Nanobody design against a Pseudomonas TIGR02391 family protein

The target is a TIGR02391 family protein from an unclassified Pseudomonas. The site combines helical and loop residues near its N-terminus with a stretch further along the chain, offering both hydrophobic and polar groups.

Target sequence: MLRLKDIYPTTTQLCDAPLLDLSEAILQVLGSQLHGSQKAECAHNFLSNVLTDYDRSELAALACSEAWGWMYSNGFICQHPISDSPWMTLSRLGCKHYEQSTPLKSWVEDRQLPEELLHPSLRSAVLNLFKQEMFDTAVFEAFKTLEVSIRKAALLSDEWIGTKLTTHAFAPKIGPLTDKKAESGEQQALMQLMSGAIGSYKNPQSHRHVGLEASEAREMIIMASHLLGIVDSRRAT

Starting nanobody: QVQLVESGGGLVQVGGSLRLSCVVSGSISPNSKMGWYRQAPGKRREMVADIFKNGYAKYAGSVKGRFTISRDNAKKTSYLQMNNVKPEDTGVYYCRLGLSDDYWGQGTQVTVSS

Co-folded model of the target and the binder:
């Protein structure tokens, strides 16, 4: 089994560790002890062992308490399903991270999808799916939301779907969402952009989107957000 | 700067053995974890094995009992001994230096032929 002392032999090394490095170390220690078992651990017991192992250092205990709290707040550890409070174990996210050795730094970076950068219609269901790491589903729902927004803004019935919808809604000169004051080339380009986006990214047979990574999904969702803003600018007319 | 150089990749027959090596040049954190990852075409890169400085090792379930990771701390080198290889072991194998560091090698191809 792995012990925290095996990673940080001295109190100074532990106290100097950045929060995410220490959190990852603690996750690996807990995984080596708890993963694949019904065993549990609690913050108090863990911190008591830190004090024992690290010269009764209150700073070491504080650093580990911060890392424990961070992992709990971010869903890597949770209440044990059989034991009462205060007993805890690895969550399914924690188990996945332990098994795959995915860096916590990368996990944090990949989840940077600020709510304020998103169109309001994406700030509930789509953002929640992204935060749950349901990336394929989040992208599908983002472009489904775009399709629905186009249909409503164009005052079209539910039978209008996919690229037929976008080609009609943005048809040069005659489309209900077409900026008829724009040059004909611009009108054609926007129709093609909307149709390409729906045809490429909102696809019931989404085999091209299977297994999306967080960074790729973030890019696609931001694009859907931008296109929703364009739809909004046409709705007012 | 820190560089990771993999070696030992190549063609191996099903049921055969292969040994990968990764040498780290440059300064590394004392808390660094050495690891091996692999990527088959069209698939995500996945962890194969990790090893801590103290020798504690962790394995993906698909390779447990067949692969062995080891490290020589004096040489800053990790080894992946691949035994009883299977067609699904085919892919590019990447060396990684993690935990307090975040470095990757360029990869070495392993191809398992029937």
């Amino acid at each position: 089994m792995l012990r925290l002392k095996d990673i940080y032999p001295t109190t100074t090394q532990l106290c100097d560790a950045p929060l995410l490095d220490l959190s990852e170390a603690i996750l690996q220690v807990l995984g080596s002890q708890l993963h694949g078992s019904q065993k549990a651990e609690c913050a108090h017991n863990f911190l008591s062992n830190v004090l024992t192992d690290y010269d009764r250092s209150e700073l070491a205990a504080l650093a580990c308490s911060e890392a424990w709290g961070w992992m709990y707040s971010n869903g890597f550890i949770c209440q044990h399903p059989i034991s009462d409070s205060p007993w805890m174990t690895l969550s399914r996210l924690g188990c996945k991270h332990y098994e795959q050795s995915t860096p916590l730094k990368s996990w944090v970076e990949d989840r940077q999808l600020p709510e304020e950068l998103l169109h309001p219609s994406l700030r509930s269901a789509v953002l929640n799916l992204f935060k749950q790491e349901m990336f394929d589903t989040a992208v599908f729902e983002a472009f489904k939301t775009l399709e629905v927004s186009i249909r409503k803004a164009a005052l079209l019935s539910d039978e209008w779907i996919g690229t037929k919808l976008t080609t009609h809604a943005f048809a040069p000169k005659i489309g209900p969402l077409t900026d008829k004051k724009a040059e004909s080339g611009e009108q054609q380009a926007l129709m093609q952009l909307m149709s390409g986006a729906i045809g490429s990214y909102k696809n019931p047979q989404s085999h091209r989107h299977v297994g999306l990574e967080a960074s790729e999904a973030r890019e696609m969702i931001i694009m859907a957000s931008h296109l929703l803003g364009i739809v909004d600018s046409r709705r007012a007319t | 700067q820190v560089q990771l150089v993999e070696s030992g990749g190549g063609l191996v027959q099903v049921g055969g053995s292969l040994r990968l090596s990764c040498v780290v040049s440059g300064s590394i954190s004392p808390n660094s974890k050495m690891g091996w990852y692999r990527q088959a075409p069209g698939k995500r890169r996945e962890m194969v094995a990790d090893i801590f400085k103290n020798g504690y090792a962790k394995y993906a379930g698909s390779v447990k009992g067949r692969f062995t990771i080891s490290r020589d701390n004096a040489k800053k080198t990790s080894y992946l001994q691949m035994n009883n290889v299977k067609p699904e072991d085919t892919g590019v194998y990447y060396c990684r230096l993690g935990l307090s560091d975040d470095y990757w090698g360029q990869g070495t191809q392993v191809t398992v032929s029937s």

Residues are numbered sequentially along each chain, not by an antibody scheme. All structures and effects on binding here are a model's predictions, and none is measured. Each candidate is made from, and compared with, the best design so far, called the parent.

1. What consequence does Leu99His have for the nanobody's binding to the target? Prediction: Binding becomes far weaker. In the parent, Leu99 of CDR3 rests against the target's Glu24 and Ala25. With histidine, the model finds no reliable placement for the binder. This helical surface probably suits an aliphatic side chain better than a polar ring, and leucine stays.

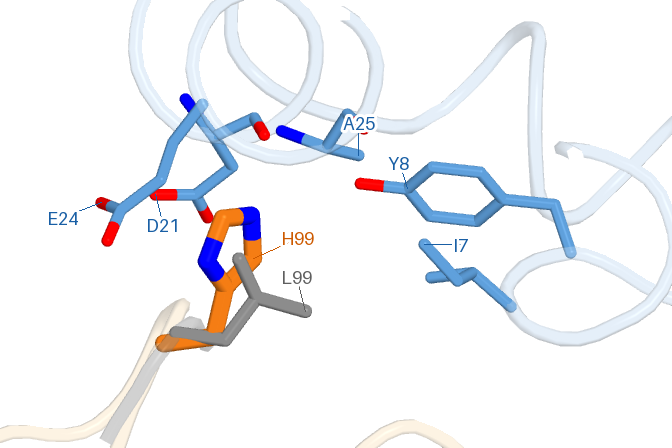
Leu99His is laid onto the parent's pose, with the old side chain gray, the new one orange, and target residues Ile7, Tyr8, Asp21, Glu24 and Ala25 blue. Each close-up shows one of several predicted models, with close polar atoms joined by dashes; the text follows the consensus of the predictions, so the two can differ.

2. Does the Phe52Ile candidate lose affinity for the target? Prediction: Yes, a great deal is lost. Phe52 of CDR2 lies against the target's Leu2, Ile7 and Gln28, whereas the candidate has no convincing bound position. Isoleucine is also hydrophobic, so the size and flat shape of the ring seem to matter.

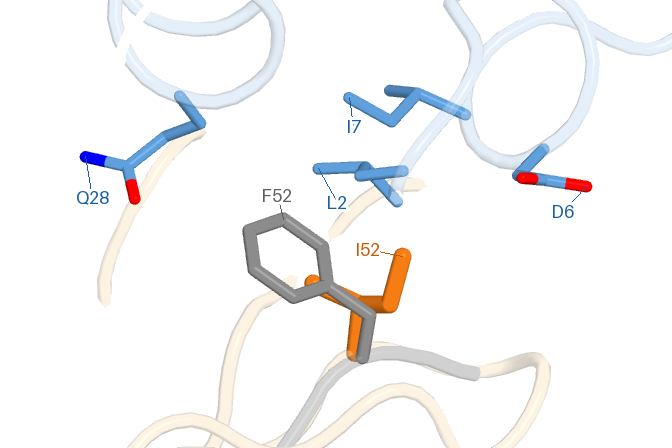
Phe52Ile is shown with target residues Leu2, Asp6, Ile7 and Gln28.

3. Would Pro30Asn/Tyr56Phe be preferred over the parent for engaging the target? Prediction: Yes, it binds better. In CDR1, Pro30 only grazes the target's Gln13, while Asn30 hydrogen-bonds to the backbone of target Ile7, which the binder's Ser32 now touches too. In CDR2, Phe56 gives up the tyrosine's hydrogen bond to target Tyr98 but stays against the target's Met1, Leu2 and Ser32. Either change could account for the gain, and both are carried forward.

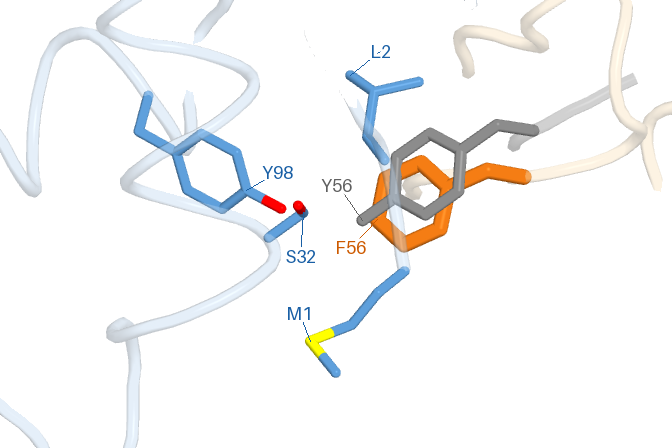
Tyr56Phe is shown with target residues Met1, Leu2, Ser32 and Tyr98.

4. Is Phe52Tyr/Ser100Asn expected to improve on the parent? Prediction: No, it is a step backward. Tyr52 keeps the target's Leu2 and Ile7 but loses Gln28. In CDR3, Ser100 scarcely reaches target Asp21 and Lys105, whereas Asn100 hydrogen-bonds to Asp21 and to the target backbone at Leu20, Leu104 and Lys105, and leans on Glu24 and Lys105. The binder's Arg96 also settles against target Pro103. Added contacts do not ensure a better design, and neither change is kept.

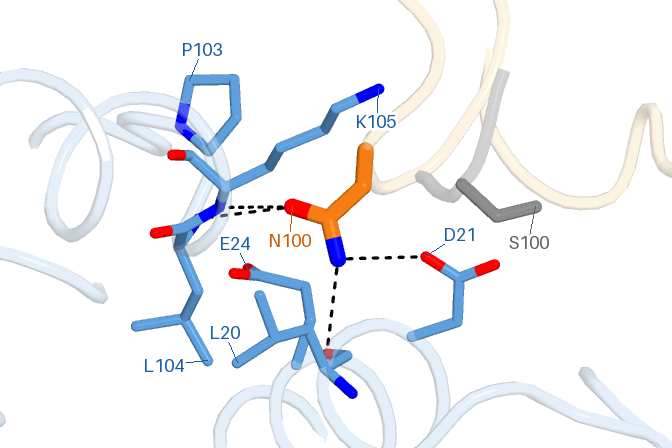
Ser100Asn is shown with target residues Leu20, Asp21, Glu24, Pro103, Leu104 and Lys105, the parent laid onto the new pose.

5. Is binding increased, decreased or unchanged by Phe52Val/Arg96Met? Prediction: Greatly decreased. The parent's Phe52 meets the target's Leu2, Ile7 and Gln28, and Arg96 of CDR3 brushes target Ser101 and Pro103. The candidate cannot be placed with confidence. Losing the ring is a plausible cause, given Phe52Ile, but the effect of Arg96Met is not isolated.

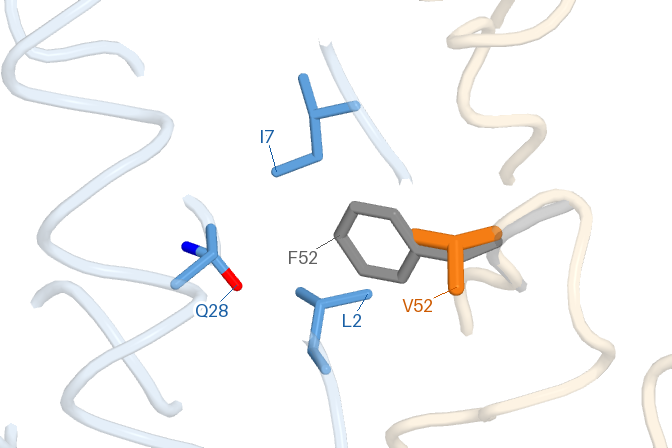
Phe52Val is laid onto the parent's pose beside target residues Leu2, Ile7 and Gln28.

6. What consequence does Phe52Tyr alone have for binding? Prediction: Binding becomes weaker. The ring again holds the target's Leu2 and Ile7 and loses Gln28, while the binder's Arg96 gains contact with target Pro103. The added hydroxyl may fit poorly in this partly hydrophobic spot. That could explain candidate 4 and leaves the value of Ser100Asn open.

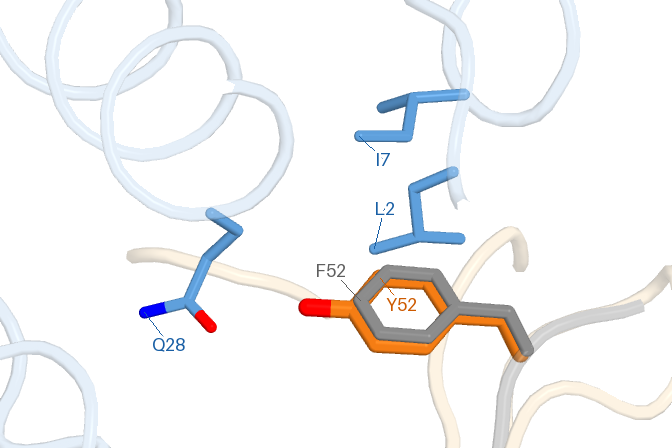
Phe52Tyr is shown with target residues Leu2, Ile7 and Gln28.

7. Does the Leu99Val candidate lose affinity? Prediction: Yes, affinity is lost. Leu99 in this parent spans the target's Ile7, Glu24 and Ala25, but valine retains only Glu24. It is a carbon shorter and branches nearer the backbone, so it probably lacks the reach to cover the patch.

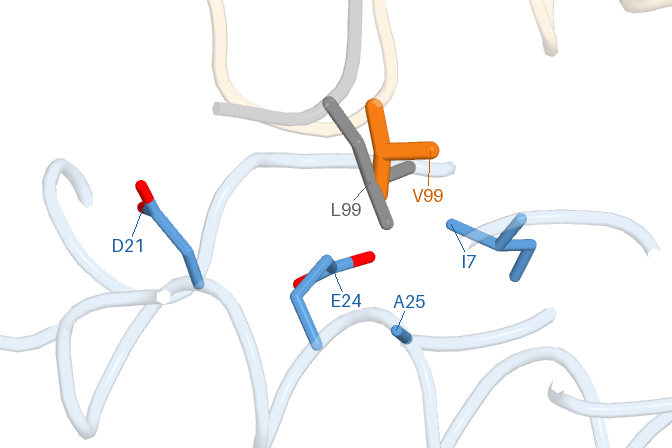
Leu99Val is shown with target residues Ile7, Asp21, Glu24 and Ala25.

8. Would Asn54Phe be preferred over the parent? Prediction: No, the parent binds far better. Asn54 of CDR2 sits against the target's Asp6 and hydrogen-bonds to it, and with phenylalanine no dependable complex emerges. A bulky ring that cannot donate a hydrogen bond is likely a poor partner for this acidic residue.

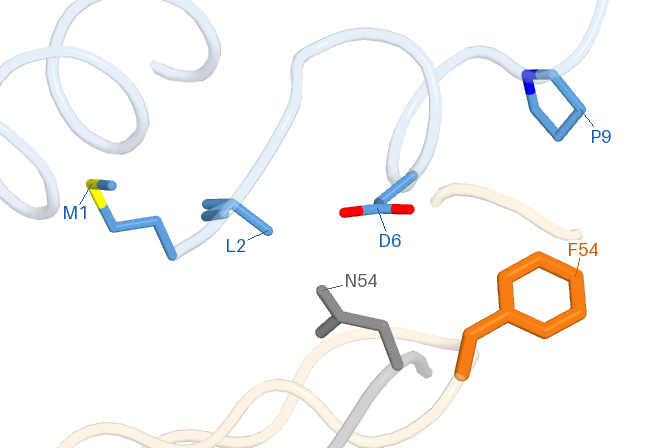
Asn54Phe is shown with target residues Met1, Leu2, Asp6 and Pro9.

9. Is Phe52Tyr/Phe56Trp predicted to be an improvement? Prediction: No, it is a step backward. Trp56 keeps the phenylalanine's contacts with the target's Met1, Leu2 and Ser32 and extends to Tyr98. However, Tyr52 loses target Gln28, and the binder's framework Met47 loses target Gln100. Since Phe52Tyr is unfavorable by itself, tryptophan cannot be judged from this pair.

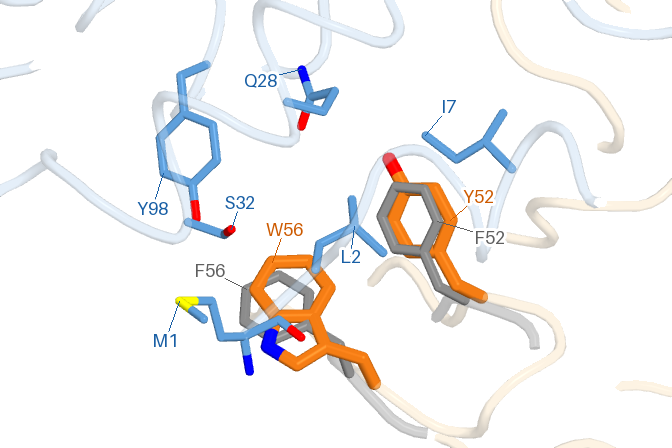
Phe52Tyr/Phe56Trp is shown with target residues Met1, Leu2, Ile7, Gln28, Ser32 and Tyr98.

10. Does Lys58Pro/Arg96Gln leave binding increased, decreased or unchanged? Prediction: Sharply decreased. Lys58 of CDR2 hydrogen-bonds to the target's Gln28, Ser101 and the backbone of Tyr98, and lies along Tyr98, while the binder's Arg96 only skims target Ser101 and Pro103. The candidate's placement is uncertain. Proline removes the lysine's amino group and may distort the strand, although Arg96Gln could also contribute.

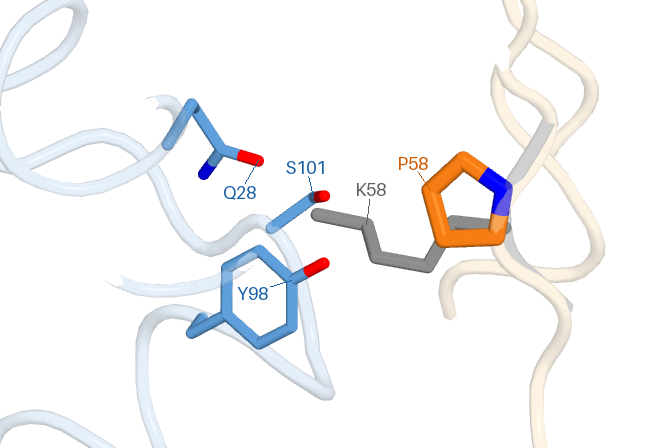
Lys58Pro is laid onto the parent's pose beside target residues Gln28, Tyr98 and Ser101.

11. What does Lys33Tyr do to binding? Prediction: Binding becomes weaker. Lysine and tyrosine at this CDR1 position both make only glancing contact with the target's Ser101, and the binder's Arg96 gains contact with target Pro103. These contacts do not explain the decline.

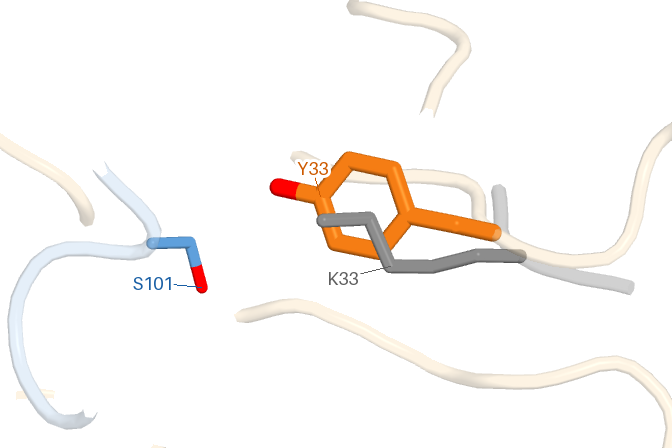
Lys33Tyr is shown with target residue Ser101.

12. Does the Phe56Val candidate lose affinity for the target? Prediction: Yes, the loss is large. Phe56 covers the target's Met1, Leu2 and Ser32, whereas valine hardly reaches even Met1. The small side chain appears to leave this largely hydrophobic patch uncovered.

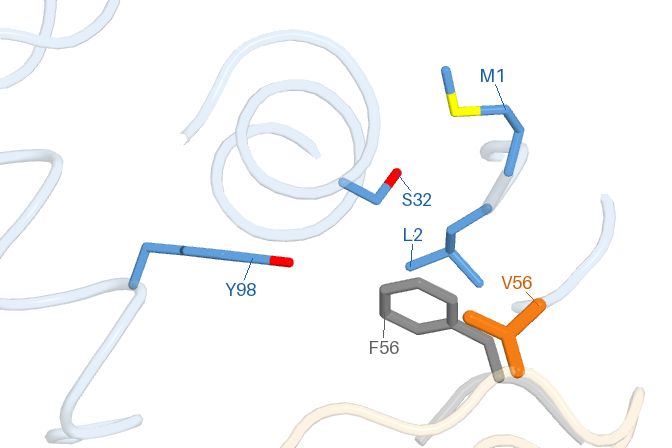
Phe56Val is shown with target residues Met1, Leu2, Ser32 and Tyr98.

13. Would Asp102Ala be preferred over the parent for engaging the target? Prediction: Yes, it binds better. Asp102 of CDR3 has no lasting contact with the target, but alanine sits against target Pro103. Its neighbors gain contacts too: Arg96 with target Pro103, Leu99 with target Asp21, and Ser100 with target Leu20. A methyl group probably suits the proline ring better than a carboxylate does, letting the loop settle closer. This candidate becomes the parent.

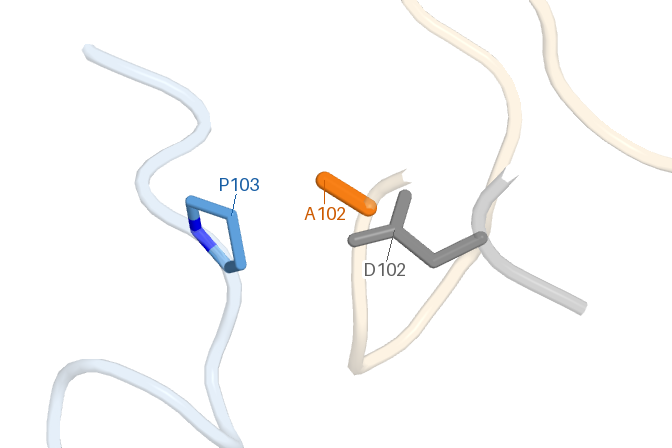
Asp102Ala is shown with target residue Pro103.

14. Is Ser32Thr/Phe56Met in the binder expected to improve on the parent? Prediction: No, it is a large step backward. In CDR1, Thr32 rests on the target's Ile7, which serine only grazes. Met56 touches the target's Met1, Leu2 and Ser32, as phenylalanine does, and framework Arg44 gains a salt bridge to target Glu213. The contacts do not account for the result. Flexible methionine may replace a rigid ring poorly, but neither change is tested alone.

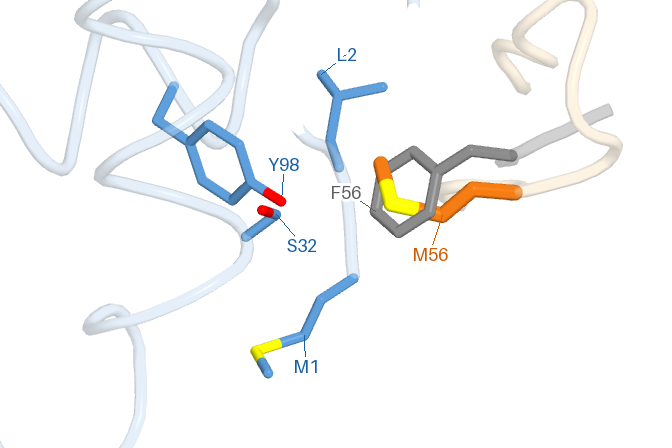
Phe56Met is shown with target residues Met1, Leu2, Ser32 and Tyr98.

The best design overall is candidate 13, which carries Pro30Asn/Tyr56Phe/Asp102Ala. It is predicted to bind far better than the starting nanobody, and its interface is modelled with confidence.

Final sequence: QVQLVESGGGLVQVGGSLRLSCVVSGSISNNSKMGWYRQAPGKRREMVADIFKNGFAKYAGSVKGRFTISRDNAKKTSYLQMNNVKPEDTGVYYCRLGLSDAYWGQGTQVTVSS

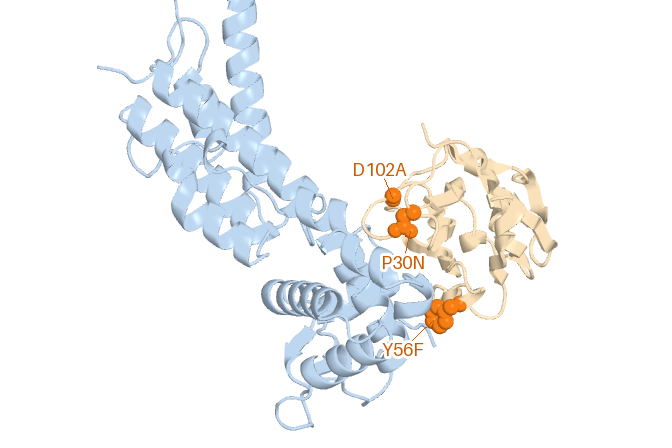
The whole final complex shows the target in pale blue and the binder in pale orange, with side chains that differ from the start as orange spheres.

What does this target want from a binder? In CDR2, the predictions favor Phe52 against the target's Leu2, Ile7 and Gln28, and an aromatic ring at 56, phenylalanine in the best design, over the target's Met1, Leu2 and Ser32. Beside these rings they favor keeping hydrogen-bond donors: Asn54 for target Asp6, and probably Lys58 for target Gln28, Tyr98 and Ser101. The binder's Tyr37, Met47 and Asp50 also engage the target around Ser101, though no candidate varies them.

In CDR3, the predictions favor leucine's nonpolar reach at 99 and a small, uncharged alanine at 102 beside target Pro103. In that arrangement, the binder's Ser100 hydrogen-bonds to the target's Asp21 and the backbone of Leu104 and Lys105.

On the binder, the predictions argue against isoleucine or tyrosine at 52, phenylalanine at 54, valine at 56, histidine or valine at 99, and tyrosine at 33. Valine at 52, methionine at 56 and proline at 58 are also suspect, although each is seen only alongside another change.